Variants of a minibinder against a HutD-family protein

The target was a HutD-family protein.

Target sequence: MNLHLFPKENSKASVWSGGLTYEYLIHPKTAHYADRDFAFRISSATIEKVPSEFTQFKGYYRYLVMLDNDLHIDLNKEKKVYEKYEIMEFNSDDEVTSYTKGIDFNWMVSEKISHHKLKIANSNQNCNAQIVILFSLDTTVIKINEKPYDLKPYDLLVIENQKKENILLHFSNECLYGILDF

Starting binder sequence: ELKLVYNIEVEEVREYVERIRNAKTVRTALKTALALVGYILSKKGYPNVEPKEVSFQWDDENGLLIIKAMFIIIDPKNPDAPKELYSATIKVKL

Folding the sequences together gives this model.
């Protein structure tokens, strides 16, 4: 079982049509977002102008969570509203236009991967997933099999668990909690 | 989906490269990289594009500036047509 910490300050920046994107992790490491050759990608983006159209392309499932504001959108020409910290799930080829500014968390997963889920963790968790994603919403201590790890707001901690060993998680504060099996 | 790869000598784009290198903020560097993508795409026959995302990295081991872009091509005669997403990799040999 291997743990990888991705501090907010070490993320790689790009510019998208509505603002900036900060890529925390792309898997495999040799993949590039523009090439659409990744299994999954974890990023945080700003929406700095409205309306802004999200980039559409095939092949991915998406989780999006606003970190600082509500999200008012047209999703395939239908009006939708998501609250701050509410998880929006959609397809990468959906037509999305945002009418609110803010900062988001994004998790994109190849449609070839059938087992994945994101939720907000506010109690103990137990899993054996091959990939565990922990994104702090505020200063938190996460215990992983009784060992504590300190996270600053918007840090990413990823657990690689190829042997599918049992993982016990304790949270001192709310986090986004994702699981994935290849 | 179209993947375009361009190998560019630094002499063609030296002023862009220097502006990226000397930018005081990551935002300024990225906006300059986006302008460079537009310049190269226009010279390569794609003058009517809407950029969707641009990133760059320095590859010091190989002496390259690598710029990756996603964009759509706008047909002014048919603006409602379904738009395909293109990607480009621009490798500037320093």
């Amino acid at each position: 079982m291997n743990l990888h910490l991705f501090p907010k300050e070490n993320s790689k920046a790009s510019v998208w049509s509505g603002g900036l994107t900060y890529e925390y992790l792309i898997h495999p490491k040799t993949a590039h977002y523009a090439d659409r050759d990744f299994a999954f990608r974890i990023s945080s983006a700003t929406i700095e102008k409205v309306p802004s159209e999200f980039t559409q392309f095939k092949g991915y499932y998406r989780y999006l969570v606003m970190l600082d504001n509500d999200l008012h959108i047209d999703l395939n020409k239908e009006k939708k509203v998501y609250e701050k910290y509410e998880i929006m799930e959609f397809n990468s080829d959906d037509e999305v236009t945002s009418y609110t500014k803010g900062i988001d968390f994004n998790w994109m997963v190849s449609e070839k991967i059938s087992h994945h889920k994101l939720k907000i963790a506010n109690s103990n968790q137990n899993c054996n997933a091959q990939i565990v994603i922990l994104f702090s919403l505020d200063t938190t201590v996460i215990k992983i099999n009784e060992k504590p790890y300190d996270l600053k707001p918007y840090d990413l901690l990823v657990i690689e668990n190829q042997k599918k060993e049992n993982i016990l998680l304790h949270f001192s504060n709310e986090c986004l909690y994702g699981i994935l099996d290849f | 989906e179209l993947k375009l790869v361009y190998n560019i000598e630094v002499e063609e784009v030296r002023e862009y490269v220097e502006r990226i290198r000397n930018a005081k903020t990551v935002r300024t560097a990225l906006k300059t990289a986006l302008a460079l993508v537009g310049y190269i795409l226009s010279k390569k026959g794609y003058p009517n594009v809407e950029p969707k995302e641009v990133s760059f990295q320095w590859d010091d081991e190989n002496g390259l500036l690598i710029i990756k872009a996603m964009f759509i091509i706008i047909d002014p005669k048919n603006p409602d047509a379904p738009k395909e997403l293109y990607s480009a990799t621009i490798k500037v040999k320093l």

All structures and changes in binding described here were computed, not measured.

1. I72Y came out ahead of the starting design in the prediction and became the reference, the design on which further edits were made. On binder strand 3, I72 had made no lasting contact with the target, whereas Y72 hydrogen-bonded to the backbone of target Q56. The longer, hydroxyl-tipped side chain probably supplied a polar contact that isoleucine could not. Binder K52 also gained packing and a hydrogen bond with target S17, and a hydrogen bond to the backbone of target E53.

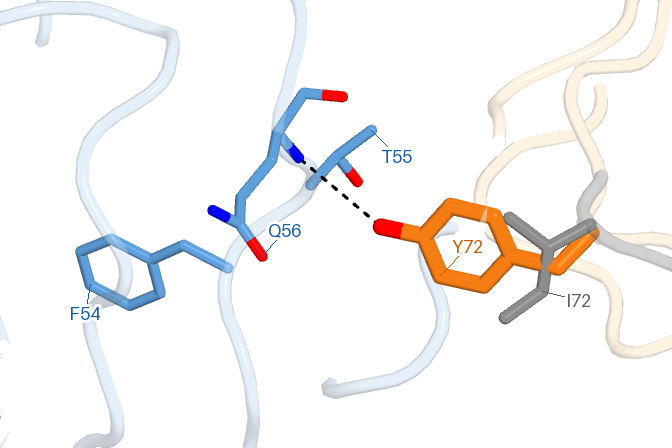
I72Y near target F54, T55 and Q56, with the old side chain in gray, the new one in orange and target residues in blue. In every panel, a dashed line is a polar contact in that particular model; only those that persist from model to model count as bonds in the text.

2. K68H left predicted binding about the same and was not kept. On binder strand 3, histidine rested against target H32 as lysine had, but gave up the salt bridge to target D35. Binder E1 also lost its salt bridge to target R36. New contacts, from binder L85 to target R36 and from binder S87 to target A34, may have offset these losses.

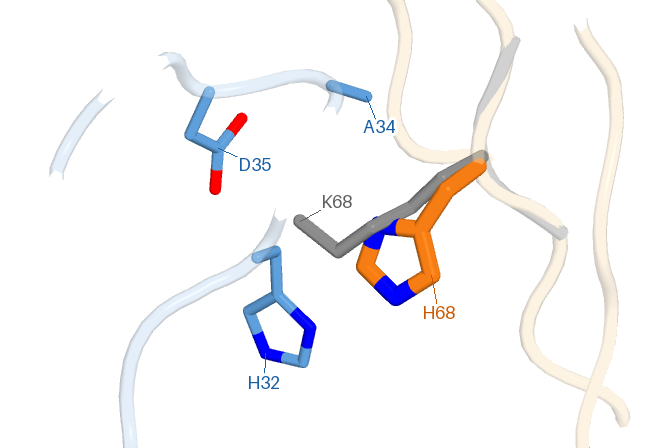
K68H with target H32, A34 and D35.

3. L85Y+T89R fell far behind the reference in the prediction and was dropped. Binder loop residue L85 had nestled against target R36, T55 and F57, while T89 on strand 4 only grazed target D35. The variant could not be placed reliably on the target. Tyrosine may have crowded the leucine's site, but the two edits were not tested separately.

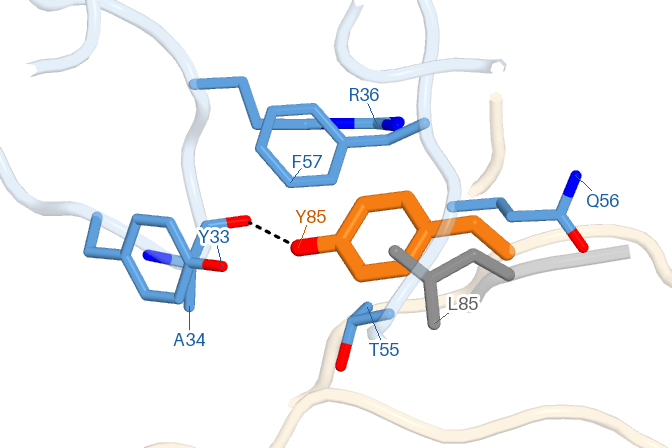
L85Y among target residues including R36, T55 and F57.

4. K52Y had a strongly negative predicted effect and was rejected. On binder strand 2, K52 had paired backbone to backbone with target S17, lain against target S17 and T55, and hydrogen-bonded to the backbone of target E53. No dependable complex was obtained with tyrosine, though a rigid ring would plausibly struggle to replace a flexible, amine-tipped chain in this polar setting.

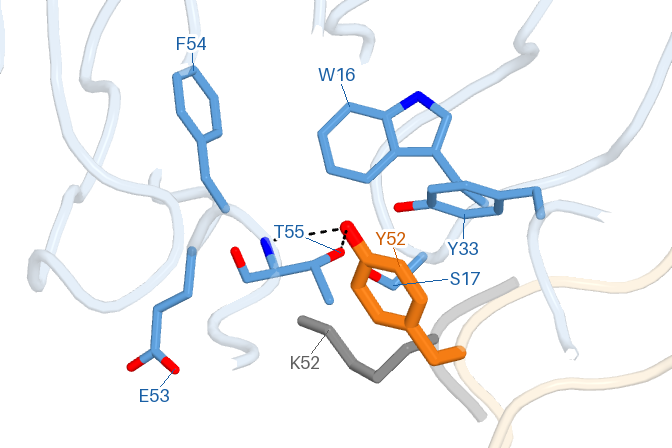
K52Y with nearby target residues, including S17, E53 and T55.

5. R27M was much less likely to bind, by the model, so the reference stood. On binder helix 2, R27 had both leaned on target L20 and formed a salt bridge with target E48. Methionine preserved the packing but carried no charge, suggesting that the salt bridge was an important part of what arginine offered.

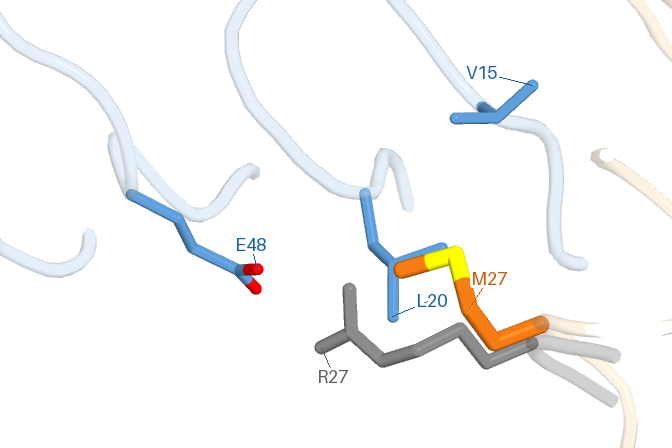
R27M beside target V15, L20 and E48.

6. K52L+M70W underperformed badly in silico and was set aside. Leucine lacked the amine with which binder K52 could donate hydrogen bonds, and tryptophan added bulk on strand 3, where M70 had lain against target Y33 and A34. The variant's binding geometry was uncertain, and either edit could have been responsible, although the result echoed the earlier replacement of K52.

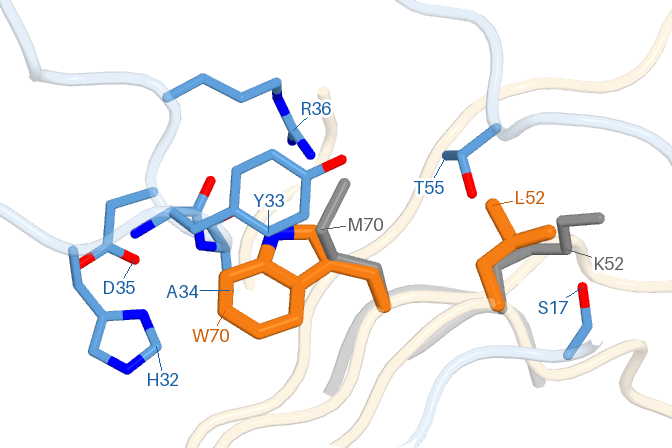
K52L+M70W laid onto the reference's pose, with target residues including S17, Y33, A34 and T55.

7. E1A+L30I was expected to hurt binding greatly and was not carried forward. At the binder's N-terminus, E1 had packed and paired its charge with target R36, while L30 on helix 2 had covered target A13, S14 and V15. The model gave no trustworthy arrangement for the variant. The missing charge, a poorer fit of β-branched isoleucine against the target strand, or both could have been the cause.

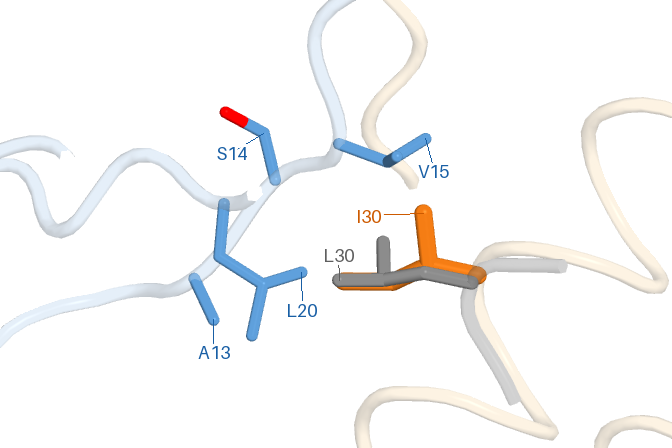
L30I with target A13, S14, V15 and L20.

8. K83E came out behind in the prediction and was discarded. From a binder loop, K83 had formed a salt bridge with target E53, whereas E83 found no stable partner. Reversing the charge most likely removed a useful attraction to this acidic spot on the target.

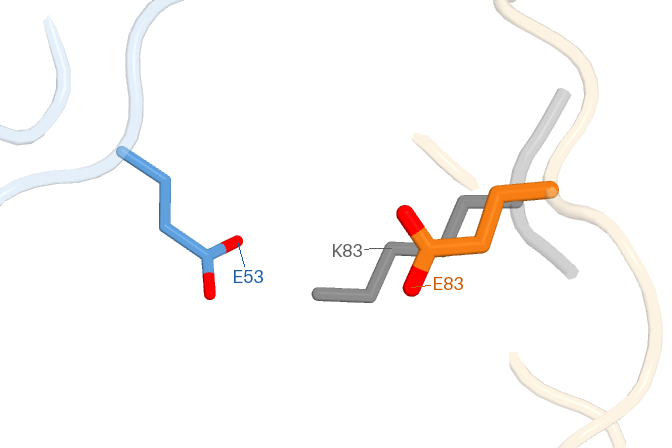
K83E and target E53.

9. L30N+S87Y had a large negative predicted effect, leaving the reference unchanged. Binder N30 still met target S14 and V15 but no longer A13, which binder V26 now touched. On strand 4, Y87 packed against and hydrogen-bonded to target R36, which serine had only brushed. Meanwhile binder E53 traded its contacts with target S14 and its salt bridge to target R41 for hydrogen bonds to target Y33 and T55. The added contacts apparently did not repay the losses, though neither edit could be blamed alone.

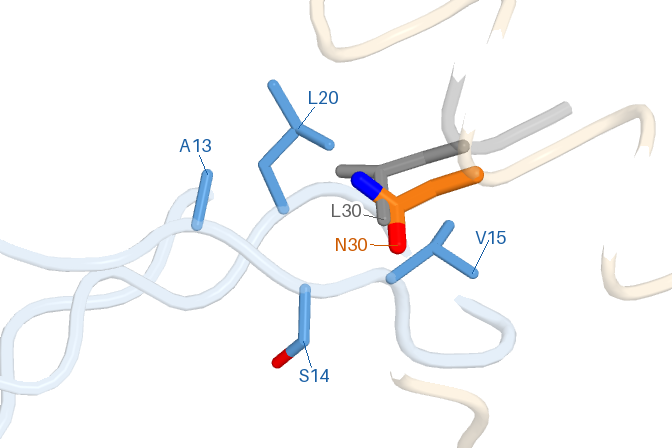
L30N beside target A13, S14, V15 and L20.

10. E1M+S87A underperformed the reference in silico and was not kept. Binder M1 lay against target D35 and R36 but could not reproduce the glutamate's salt bridge to R36. Binder A87, like the serine before it, made only marginal contact. The lost charge pair was a possible cause, but it had also vanished in trial 2 without a net cost, so the contacts did not settle the matter.

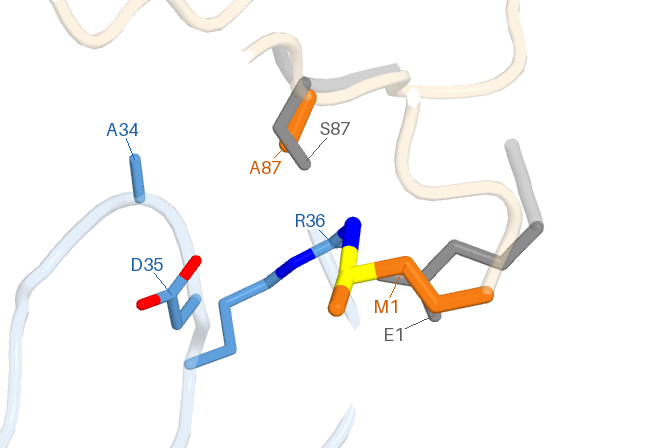
E1M+S87A with target A34, D35 and R36.

11. P51I+K68R was more likely to bind, by the model, and both edits joined I72Y in the reference. Binder R68 retained the lysine's packing on target H32 and salt bridge to target D35, and added a hydrogen bond to H32. Its broad guanidinium group probably served both neighbors better than a single amine. Binder position 51 only skimmed target S17 before and after, but replacing proline may have steadied strand 2, so the credit could not be assigned.

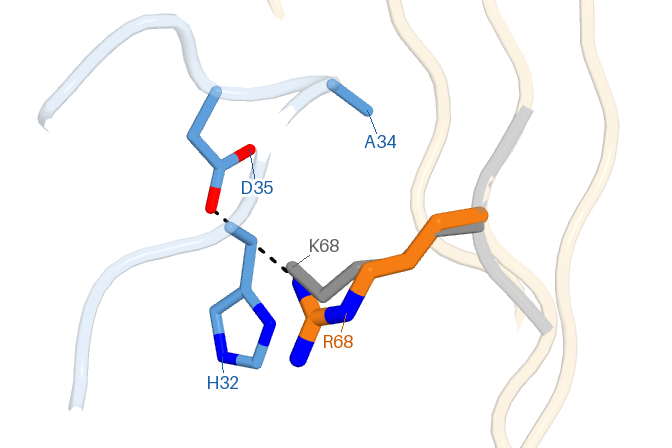
K68R near target H32, A34 and D35.

12. R27N was expected to hurt binding and was rejected. The short, neutral asparagine lost the salt bridge to target E48 and scarcely reached target L20. Together with R27M, this pointed to a need for positive charge at binder position 27. The contacts did not explain why methionine, which kept the packing, had suffered the larger drop, although it had been compared with an earlier reference.

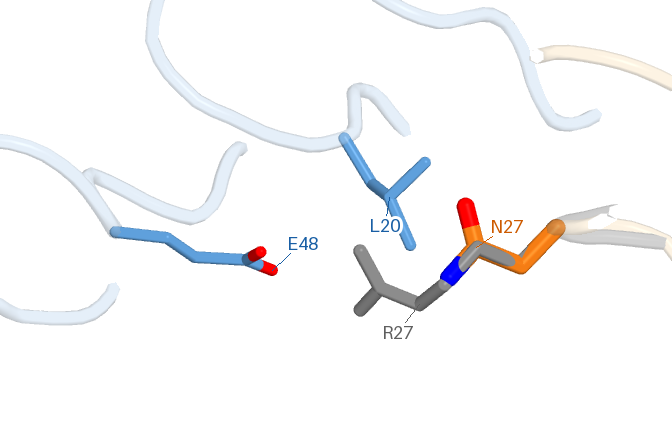
R27N with target L20 and E48.

13. L30S trailed the reference in the prediction and was dropped. Binder S30 touched only V15 of the target stretch that leucine had covered, and binder V26 picked up target A13. As in trial 9, binder E53 let go of target S14 and R41 and engaged target T55. This single edit suggested that leucine's nonpolar bulk both covered the target strand and helped keep neighboring polar contacts aligned.

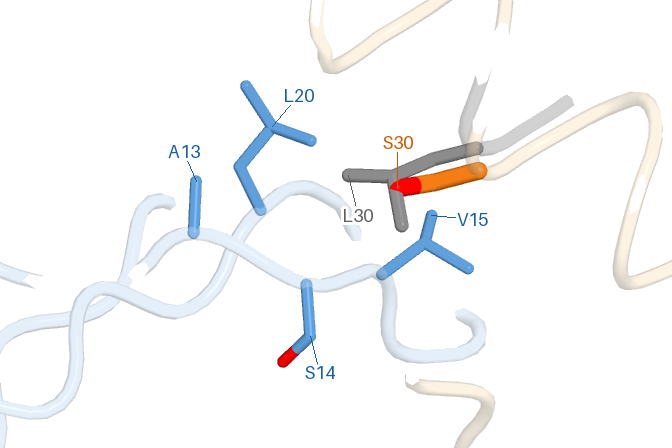
L30S alongside target A13, S14, V15 and L20.

14. R27N+L85D was far less likely to bind, by the model, and was not adopted. The variant had no reliably modelled position on the target. Since R27N alone had cost less against the same reference, L85D probably added to the damage. A short, charged aspartate would be a poor substitute for leucine against target T55 and F57, even with target R36 close by.

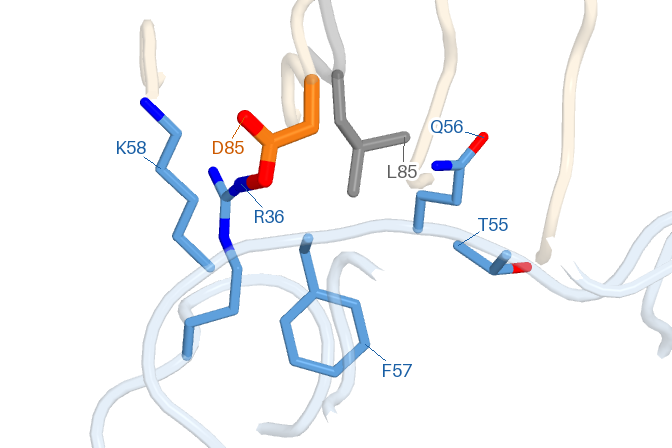
L85D with target R36, T55, Q56, F57 and K58.

15. I51P+S55E had a negative predicted effect, and the reference was retained. The restored proline, like isoleucine, hardly met target S17. Farther along binder strand 2, S55 had sat against target S14, whereas E55 lay near the like charge of target E23. Binder E53 again lost target S14 and R41 in favor of target T55, while binder S87 gained a hydrogen bond to the backbone of target A34. Charge repulsion was a plausible cause, but proline's return may also have mattered.

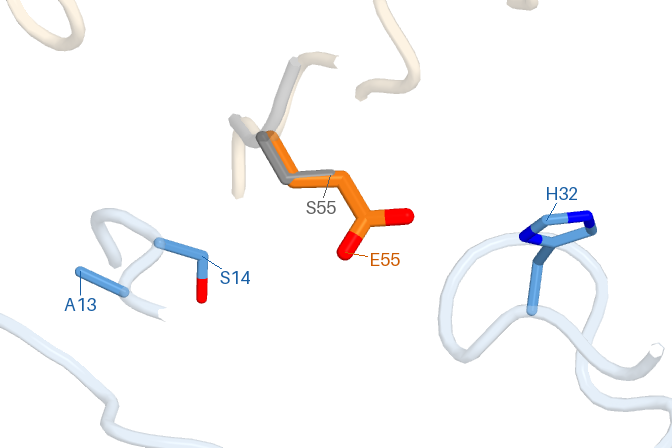
S55E near target A13, S14 and H32.

16. K31Y+Q57E outperformed the reference in silico, and both edits were kept. On binder helix 2, K31 had made no persistent target contact, whereas Y31 settled against target V15, which binder L30 also covered. Binder position 57 remained at the fringe of target H32. Wider nonpolar coverage of V15 was the most visible explanation, though no variant separated it from the changes in charge.

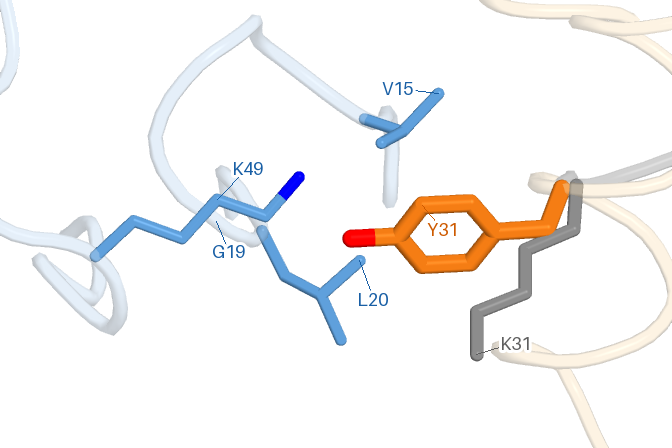
K31Y with target V15, G19, L20 and K49.

The design from trial 16 was the best overall. It carried K31Y+P51I+Q57E+K68R+I72Y and came out far ahead of the start in the prediction, with a confidently modelled interface.

Final binder sequence: ELKLVYNIEVEEVREYVERIRNAKTVRTALYTALALVGYILSKKGYPNVEIKEVSFEWDDENGLLIIRAMFYIIDPKNPDAPKELYSATIKVKL

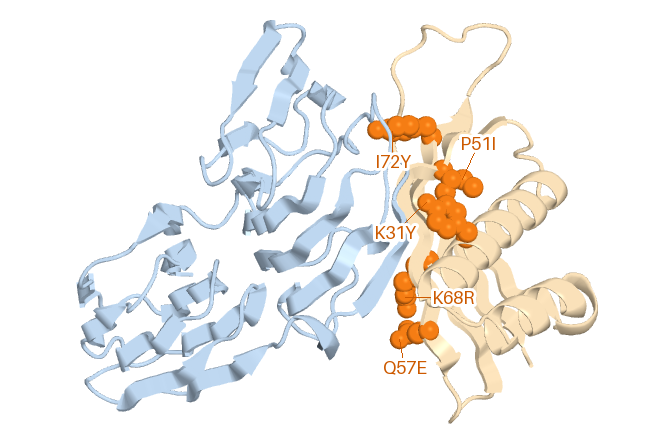
The whole final complex, with the target in pale blue, the binder in pale orange and side chains that differ from the start as orange spheres.

The predictions favored a binder whose strand 2 paired with the target backbone, through K52 to target S17 and V54 to target V15. Between them, binder E53 contacted target S14, W16 and Y33. Its salt bridge to target R41 was absent from the final model and so seemed dispensable. Around this pairing, the preferred packing residues were leucine at binder position 30 over target A13 to V15, leucine at 85 against target R36, T55 and F57, and, less certainly, methionine at 70 against target Y33 and A34.

Among polar contacts, the predictions favored long, basic binder side chains: R27 for target E48, K83 for target E53, R68 for target H32 and D35, and K52 for hydrogen bonding around target S17. Tyrosine suited binder position 72, where it reached the backbone of target Q56, and probably 31, over target V15. Of the retained edits, only I72Y was tested alone.

The model disfavored removing the positive charge at binder position 27, 52 or 83 and putting a small polar residue at 30. On the weaker evidence of paired edits, it also argued against tyrosine or aspartate at binder position 85, and against an acidic side chain at 55, close to target E23.